Designing a nanobody against a HicA family toxin

The target is an addiction module toxin of the HicA family: MPKSLAISGKKLIQILGRCGFMVKRSSSSHFLLEHVDGRITTIPLHANRDLPKGTLKAILRDIKITNDQLQKLL

The starting binder is a nanobody (VHH) of 115 residues: EVQLVESGGGLVQAGESLRLSCAASGSTFGIDSMGWYRQPPGKQREGVAAITSGGRAYYAESVKGRFAISKANAKNTVYLQMNSLRPEDTAVYYCKVQKGIIEYWGQGTQVTVSS

Backbone model:
């Protein structure tokens, strides 16, 4: 069975940057990322801790990226 | 540290074209995306176009088909070709670089499109 990806918010922001997402707003704990095509999502950033699996799933759904696509970007 | 130098802004009439340039220097390895934003008078800054490290280009709906972003990898330079300009394209245009969670901005170049 395929396993869920484990990835930190910081790493996800970097990967999404390579997909054209850019930081629009940030706070100490959350980064709002926006793509010029209108896709938008908020990524929690908690030091180097991995995102909760449900949070990662919701983010990927918002921006229409599959787990397989994310793995290939690692 | 990344430094961005924009050029190419100016005053043109509606329907004309301009080409903006943005040269990146300094610690340019690891740049994830480069792009253009604009701030119209009295409005919030908005995204215009972006190009990824892999060369894929994206556009805001309002400029699709009229603007083209490209890059010269050897010079770390991104271009914005702006065709069929309209008065609503009037704005200060900013170059942006995204590197991880860090963003770098140019100082901006004015584009004014008169009717």
């Amino acid at each position: 069975m395929p396993k869920s990806l484990a990835i930190s918010g910081k790493k996800l922001i970097q990967i999404l940057g390579r997909c054209g997402f850019m930081v629009k707003r940030s706070s100490s704990s959350h980064f709002l990322l926006e793509h010029v095509d209108g896709r938008i999502t908020t990524i929690p950033l908690h030091a180097n801790r991995d995102l909760p699996k449900g949070t990662l799933k919701a983010i990927l759904r918002d921006i229409k990226i599959t787990n397989d696509q994310l793995q290939k970007l690692l | 540290e990344v430094q961005l130098v924009e050029s190419g802004g100016g005053l043109v009439q509606a329907g004309e074209s301009l080409r903006l340039s943005c040269a990146a220097s300094g610690s340019t390895f690891g740049i994830d995306s480069m792009g253009w934003y604009r701030q119209p008078p009295g409005k919030q800054r908005e995204g215009v176009a972006a190009i990824t490290s892999g060369g894929r280009a994206y556009y805001a709906e309002s400029v699709k088909g009229r603007f083209a972003i490209s890059k010269a990898n050897a010079k770390n330079t991104v271009y914005l070709q702006m065709n069929s300009l309209r008065p609503e394209d009037t704005a200060v245009y900013y170059c942006k670089v995204q590197k991880g969670i860090i963003e770098y901005w140019g100082q901006g170049t004015q584009v004014t499109v008169s009717s």

Residues are numbered sequentially along each chain, not by an antibody scheme. The site on the target spans a helical stretch from Lys10 to Cys19, strand residues including Met22, Val23, Phe31 and His35, and loop residues including Gly20, Val36 and Asp37. All structures and effects on binding here are computed, so they are plausible estimates rather than measurements.

At the start, the binder's CDR1 and CDR2 loops meet the helix through Asp32, Ser33 and Thr52, while its Tyr58 rests on target His35. In CDR3, Lys96 and Gln98 hydrogen-bond to the backbone of target Val23, and Ile101 lies against target Ile13 and Phe31. Framework Tyr37 touches target Met22. Every mutation below is in the binder, and each mutant is compared with the current lead, initially the starting design.

1. What does Ser53Ile do in CDR2? Computed binding goes down sharply. The serine only grazes target Arg18, and the isoleucine makes no consistent contact with the target. The swap trades a small hydroxyl group for a branched hydrocarbon, but so faint a lost contact hardly explains so large a drop. The starting design remains the current lead.

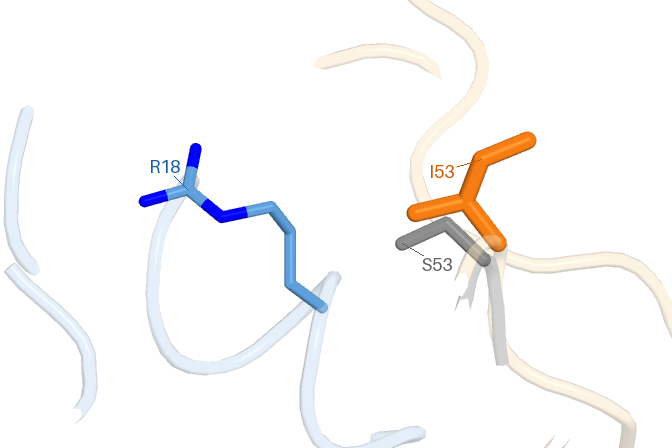
Ser53Ile is shown near target Arg18, with the old side chain in gray, the new one in orange and the target's residues in blue. Each close-up shows one of several predicted models, with close polar atoms joined by dashes; the text goes by what most predictions agree on, which may be fewer bonds.

2. How does Asp32Pro in CDR1 fare? It is predicted to bind much more weakly, and it is not kept. The aspartate lies against Gly17 and Arg18 of the target helix, whereas the proline mutant cannot be placed reliably on the target. Proline removes a negative charge near an arginine and restricts the backbone, either of which might unsettle the loop.

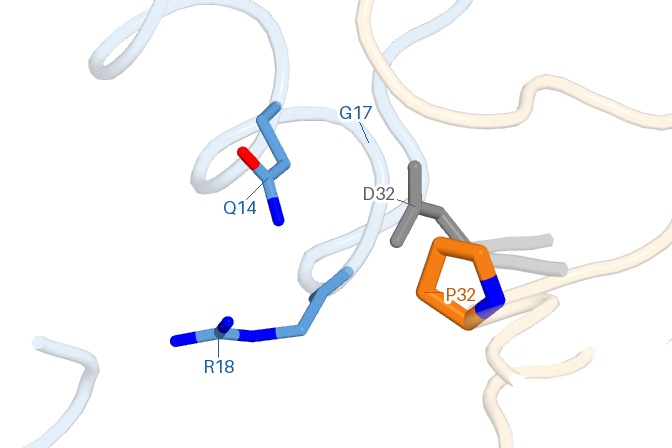
Asp32Pro is shown with target Gln14, Gly17 and Arg18.

3. What follows from Tyr59Phe in CDR2? Computed binding is essentially unchanged, so the current lead stands. The tyrosine brushes target Val36 and Asp37, and the phenylalanine brushes only Val36. The hydroxyl group that distinguishes them seems to contribute little at this edge of the site.

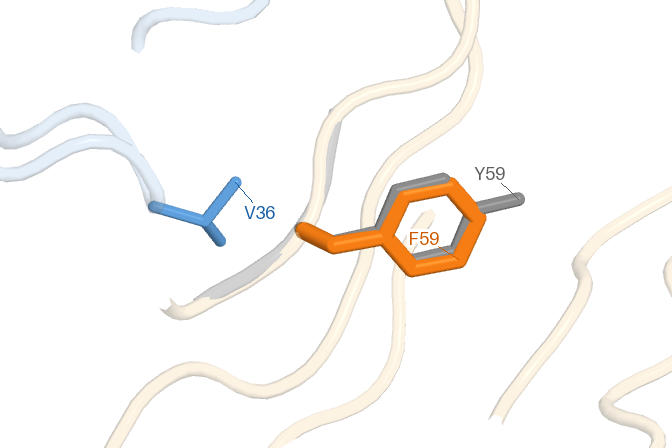
Tyr59Phe is shown beside target Val36.

4. What is the effect of Ser53Phe? It is expected to reduce affinity greatly, and it is dropped. The ring makes only the same glancing contact with target Arg18 as the serine, although binder Ala50 now rests on target Val36. An aromatic ring can stack against arginine, but no close pairing appears here. The contacts leave the loss unexplained.

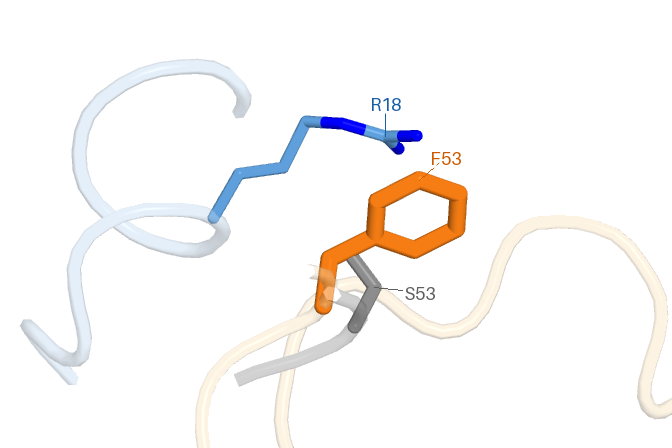
Ser53Phe is shown beside target Arg18.

5. How does Ser33Leu + Gly35Tyr + Tyr59Asp compare? This mutant is far less likely to bind, by the model, and is set aside. In the current lead, Ser33 of CDR1 hydrogen-bonds to the backbone of target Gly17, Gly35 lightly touches target Met22, and Tyr59 skims target Val36 and Asp37. The mutant has no dependable bound position. Leucine cannot make a side-chain hydrogen bond, tyrosine adds bulk where glycine has none, and aspartate brings a like charge toward target Asp37. Any of these could contribute.

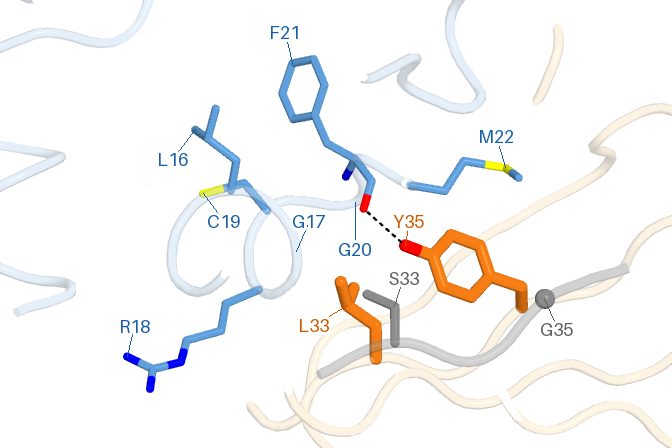
Ser33Leu and Gly35Tyr are shown with the target stretch from Leu16 to Met22.

6. What comes of Phe29Ser + Ser53Ile + Ile102Phe? Computed binding goes up, and this mutant becomes the current lead with all three mutations. Position 29 in CDR1 and position 102 in CDR3 have no lasting target contact before or after, and Ile53 grazes target Arg18 much as the serine does. The contacts therefore do not explain the gain, though an indirect effect on loop shape is possible. No one mutation can take the credit. Since Ser53Ile alone is predicted to be very harmful, its effect may depend on the rest of the sequence.

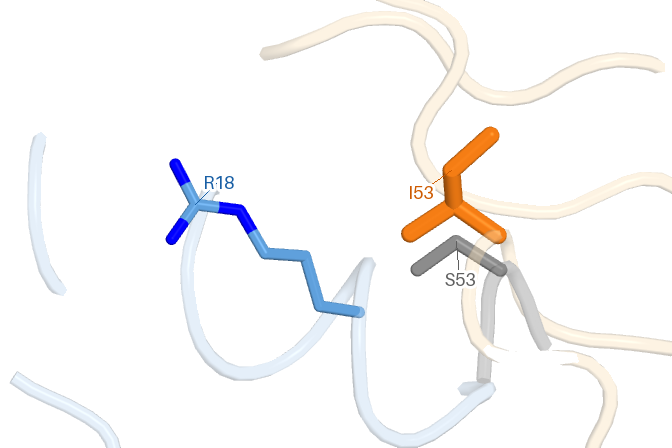
Ser53Ile is shown next to target Arg18.

7. What happens with Gly35Asn at the end of CDR1? The mutant is predicted to bind far more weakly, and glycine stays. Gly35 just reaches target Met22, but with asparagine the model finds no convincing arrangement of the complex. Glycine takes up little room and allows unusual backbone angles, so even a modest side chain may crowd the interface or strain the binder.

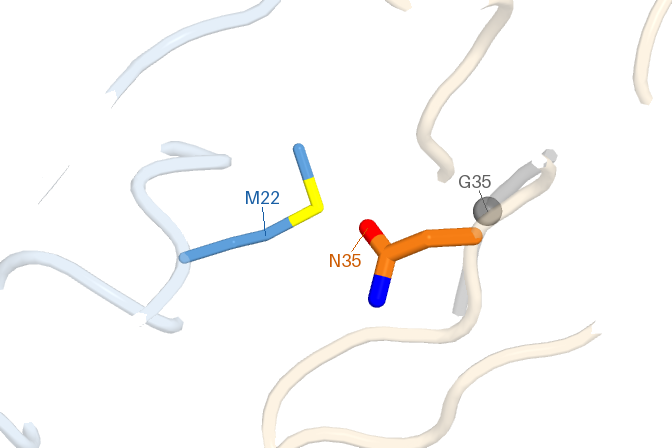
Gly35Asn is shown beside target Met22.

8. And Gly35Met at the same position? It is predicted to be very harmful and is not carried forward. The light touch on target Met22 again gives way to an uncertain placement of the binder. A flexible, nonpolar side chain might seem a natural partner for methionine, yet it fares as poorly as the polar one. This suggests a need for glycine's small size or backbone freedom.

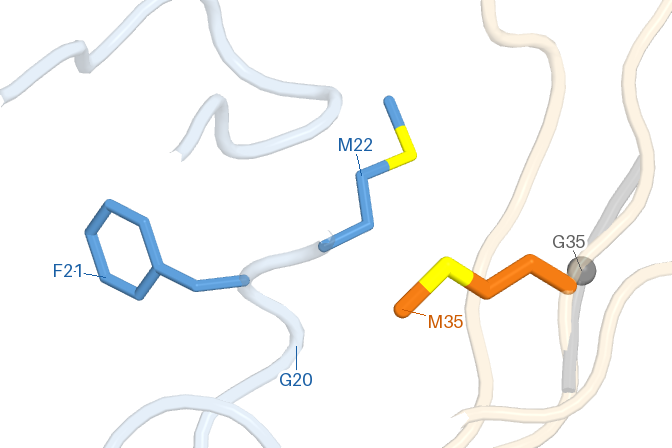
Gly35Met is shown with target Gly20, Phe21 and Met22.

9. What does Glu103Ala do in CDR3? It is predicted to bind more tightly, and the mutation joins the current lead. Both glutamate and alanine make only marginal contact with target Val23, so no new contact accounts for the gain. One possibility is that a small neutral group costs less to hold beside a nonpolar valine than a charged group that prefers water.

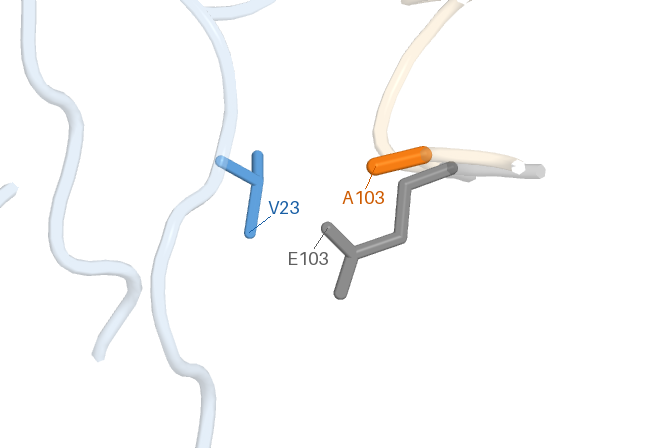
Glu103Ala is shown beside target Val23.

10. Where does Ser33Thr + Tyr58Ile + Ile101Ser lead? Computed binding falls steeply, and the current lead is retained. Beforehand, Ser33 bonds to the backbone of target Gly17, Tyr58 in CDR2 rests on target His35, and Ile101 in CDR3 now lies against target Lys10 as well as Ile13 and Phe31. Afterward, the binding arrangement is unresolved. Serine at 101 would leave a largely nonpolar patch poorly covered, but the added methyl at 33 or the missing ring at 58 could also matter.

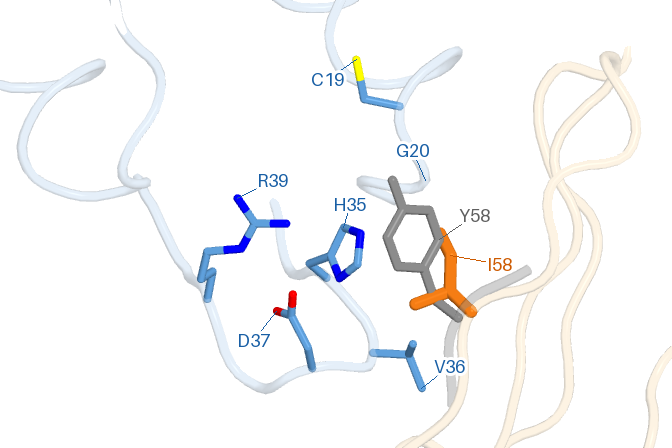
Tyr58Ile is shown with target Cys19, Gly20, His35, Val36, Asp37 and Arg39.

11. How does Ser33Asn + Thr52Trp + Ala103Trp perform? It is expected to reduce affinity substantially, and none of it is kept. Asn33 preserves the hydrogen bond to target Gly17 and adds contact with Met22. In CDR2, Thr52 touches target Arg18 and Cys19, whereas Trp52 retains only Arg18. Trp103 goes beyond the alanine's faint touch to press on target Val23 and Arg25. Elsewhere, binder Tyr58 gains target Cys19 and Gly20, while binder Asp32 loses Gly17 and Arg18. The larger side chains may shift the binder enough to pull Asp32 off the helix.

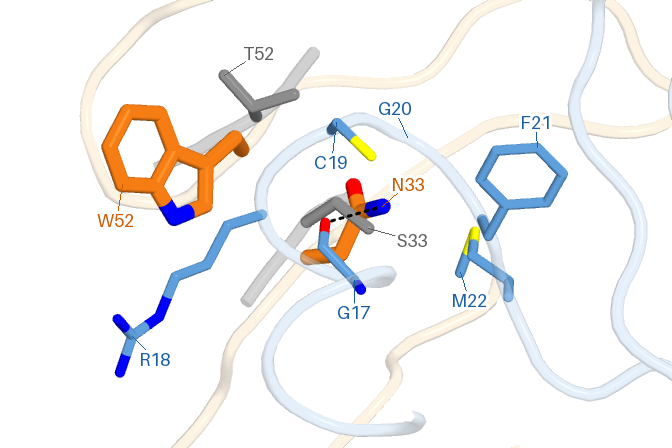
Ser33Asn and Thr52Trp are shown with the target stretch from Gly17 to Met22.

12. What about Thr52Asp? It is predicted to be harmless but no improvement, so threonine stays. The aspartate keeps the contact with target Cys19 and gives up the one with Arg18, while the backbone of binder Ile53 gains a hydrogen bond to the backbone of Arg18. These changes may offset each other. No salt bridge forms from position 52, a reminder that nearby opposite charges need not pair.

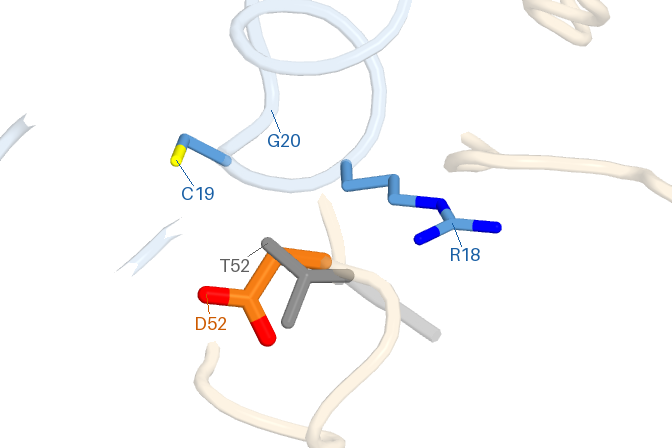
Thr52Asp is shown with target Arg18, Cys19 and Gly20.

13. What results from Asp32Phe? This mutant is much less likely to bind, by the model, and the current lead holds. In that lead, Asp32 lies against target Gly17 and Arg18 and now forms a salt bridge with the arginine. Phenylalanine contacts target Gln14 and Gly17 instead, and binder Ser33 loses its hydrogen bond to Gly17. Binder Tyr58 gains contact with target Cys19 and Gly20, including a hydrogen bond to the Cys19 backbone. That apparently cannot repay the disruption that a bulky, uncharged ring causes along the helix.

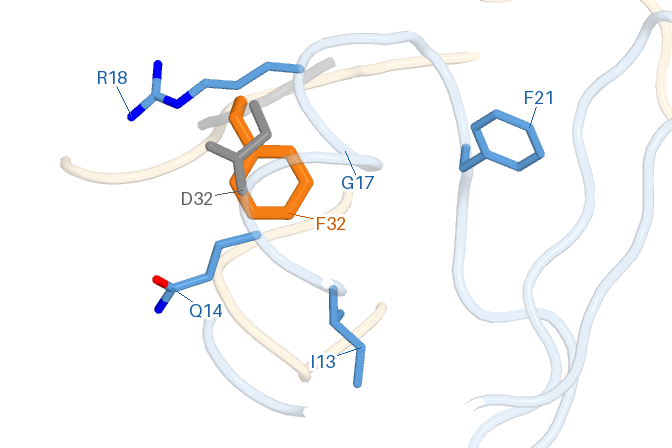
Asp32Phe is shown with target Ile13, Gln14, Gly17, Arg18 and Phe21.

14. How does Asp32Pro + Tyr58Phe + Tyr59Leu do? Computed binding goes down by a wide margin, and the mutant is discarded. Pro32 still sits against target Gly17 and Arg18 but cannot form the salt bridge. Phe58 keeps the tyrosine's contact with target His35, and Leu59 brushes target Val36 but no longer Asp37. Proline is the likeliest cause, given its large predicted cost alone in the starting design, though this mutant does not isolate it.

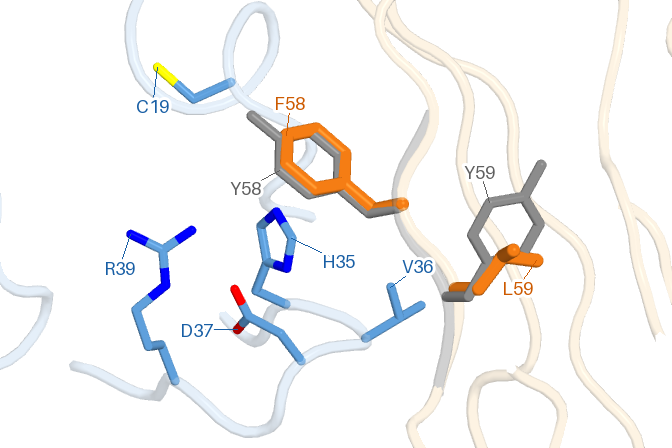
Tyr58Phe and Tyr59Leu are shown with target Cys19, His35, Val36, Asp37 and Arg39.

15. What does Ser33Phe + Tyr58Asn + Ala103Leu bring? It is predicted to bind far more weakly, leaving the current lead in place. The original residues bond to the backbone of target Gly17, rest on His35 and graze Val23, respectively, while the mutant settles into no trustworthy position. A ring at 33 cannot supply serine's hydrogen bond and may not fit so near the helix, but the other mutations could share the blame.

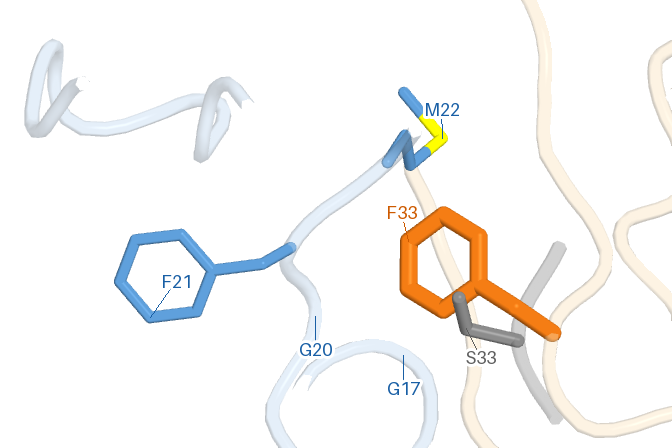
Ser33Phe is shown with target Gly17, Gly20, Phe21 and Met22.

16. How does Asp32Ser + Tyr58Ala + Ile101Leu turn out? Computed binding stays about level, and the mutations are not adopted. Ser32 loses the salt bridge but remains against target Gly17 and Arg18 and adds a hydrogen bond to the Gly17 backbone. Binder Ser33 gains one to the backbone of target Gly20. Ala58 only skims target His35 and Val36, in place of the tyrosine's firmer contact with His35. Leu101 covers target Lys10, Ile13 and Phe31 just as isoleucine does. Neither the salt bridge nor the ring at 58 appears indispensable, perhaps because the new hydrogen bonds compensate.

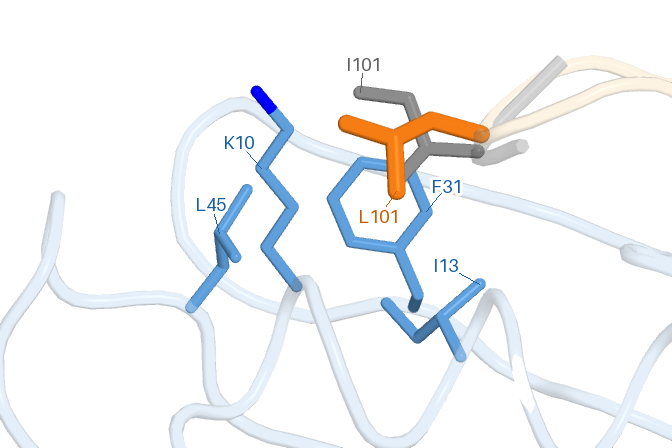
Ile101Leu is shown with target Lys10, Ile13, Phe31 and Leu45.

17. What is the effect of Lys96Gln + Ile101Tyr + Ala103Thr, all in CDR3? The set is predicted to be very harmful and is not kept. Gln96 preserves the lysine's contact with target Met22 and its hydrogen bond to the Val23 backbone. Tyr101 meets the same target Lys10, Ile13 and Phe31 as isoleucine, and Thr103 sits more firmly on Val23 than alanine. The contacts do not account for the drop. The lost positive charge or a poorer fit of the larger side chains could be responsible.

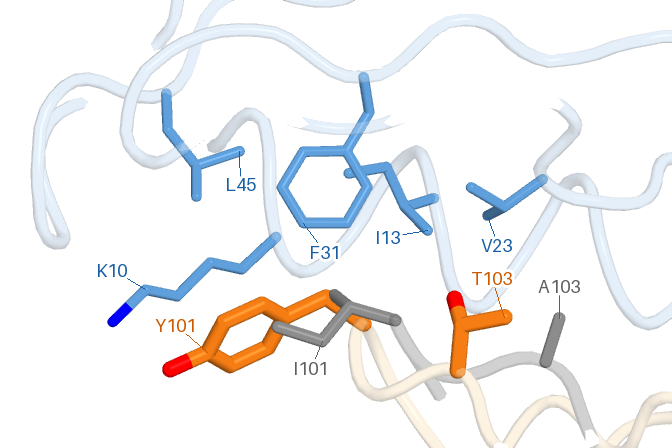
Ile101Tyr and Ala103Thr are shown with target Lys10, Ile13, Val23, Phe31 and Leu45.

The best design overall is mutant 9, which carries Phe29Ser + Ser53Ile + Ile102Phe + Glu103Ala. It is predicted to bind much more tightly than the starting design, with a confidently modelled interface.

Its sequence is: EVQLVESGGGLVQAGESLRLSCAASGSTSGIDSMGWYRQPPGKQREGVAAITIGGRAYYAESVKGRFAISKANAKNTVYLQMNSLRPEDTAVYYCKVQKGIFAYWGQGTQVTVSS

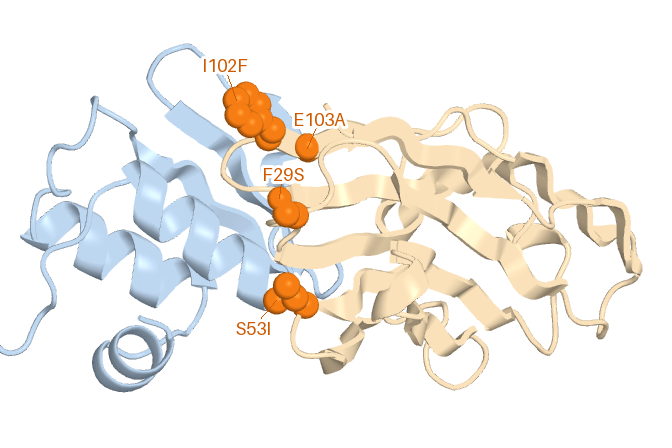
The whole final complex is shown with the target in pale blue, the binder in pale orange and the side chains that differ from the start as orange spheres.

What does this target want from a binder? Along the target helix, the predictions favor compact polar side chains. Binder Asp32 pairs with Arg18, Ser33 bonds to the backbone of Gly17, and Thr52 covers Arg18 and Cys19. Aspartate is tolerated at 52, as is serine at 32 in one combination. Every mutant that replaces Ser33 fares much worse, though each also carries other mutations.

On the target strands, the predictions favor keeping binder Lys96 and Gln98, which lie on Met22 and hydrogen-bond to the backbone of Val23. They also favor an aliphatic side chain at 101, isoleucine or possibly leucine, over target Lys10, Ile13 and Phe31. Binder Ala50 on target Val36 and Tyr58 on target His35 complete the interface, although the ring at 58 seems negotiable.

At the binder's margins, the predictions favor glycine at 35, alanine over glutamate at 103, and Ser29, Ile53 and Phe102 taken together. They argue against proline or phenylalanine at 32, replacing Gly35, and introducing isoleucine or phenylalanine alone at 53. They also give no support to adding bulk simply to touch more of the target, since both predicted gains come from positions that make little or no contact with it.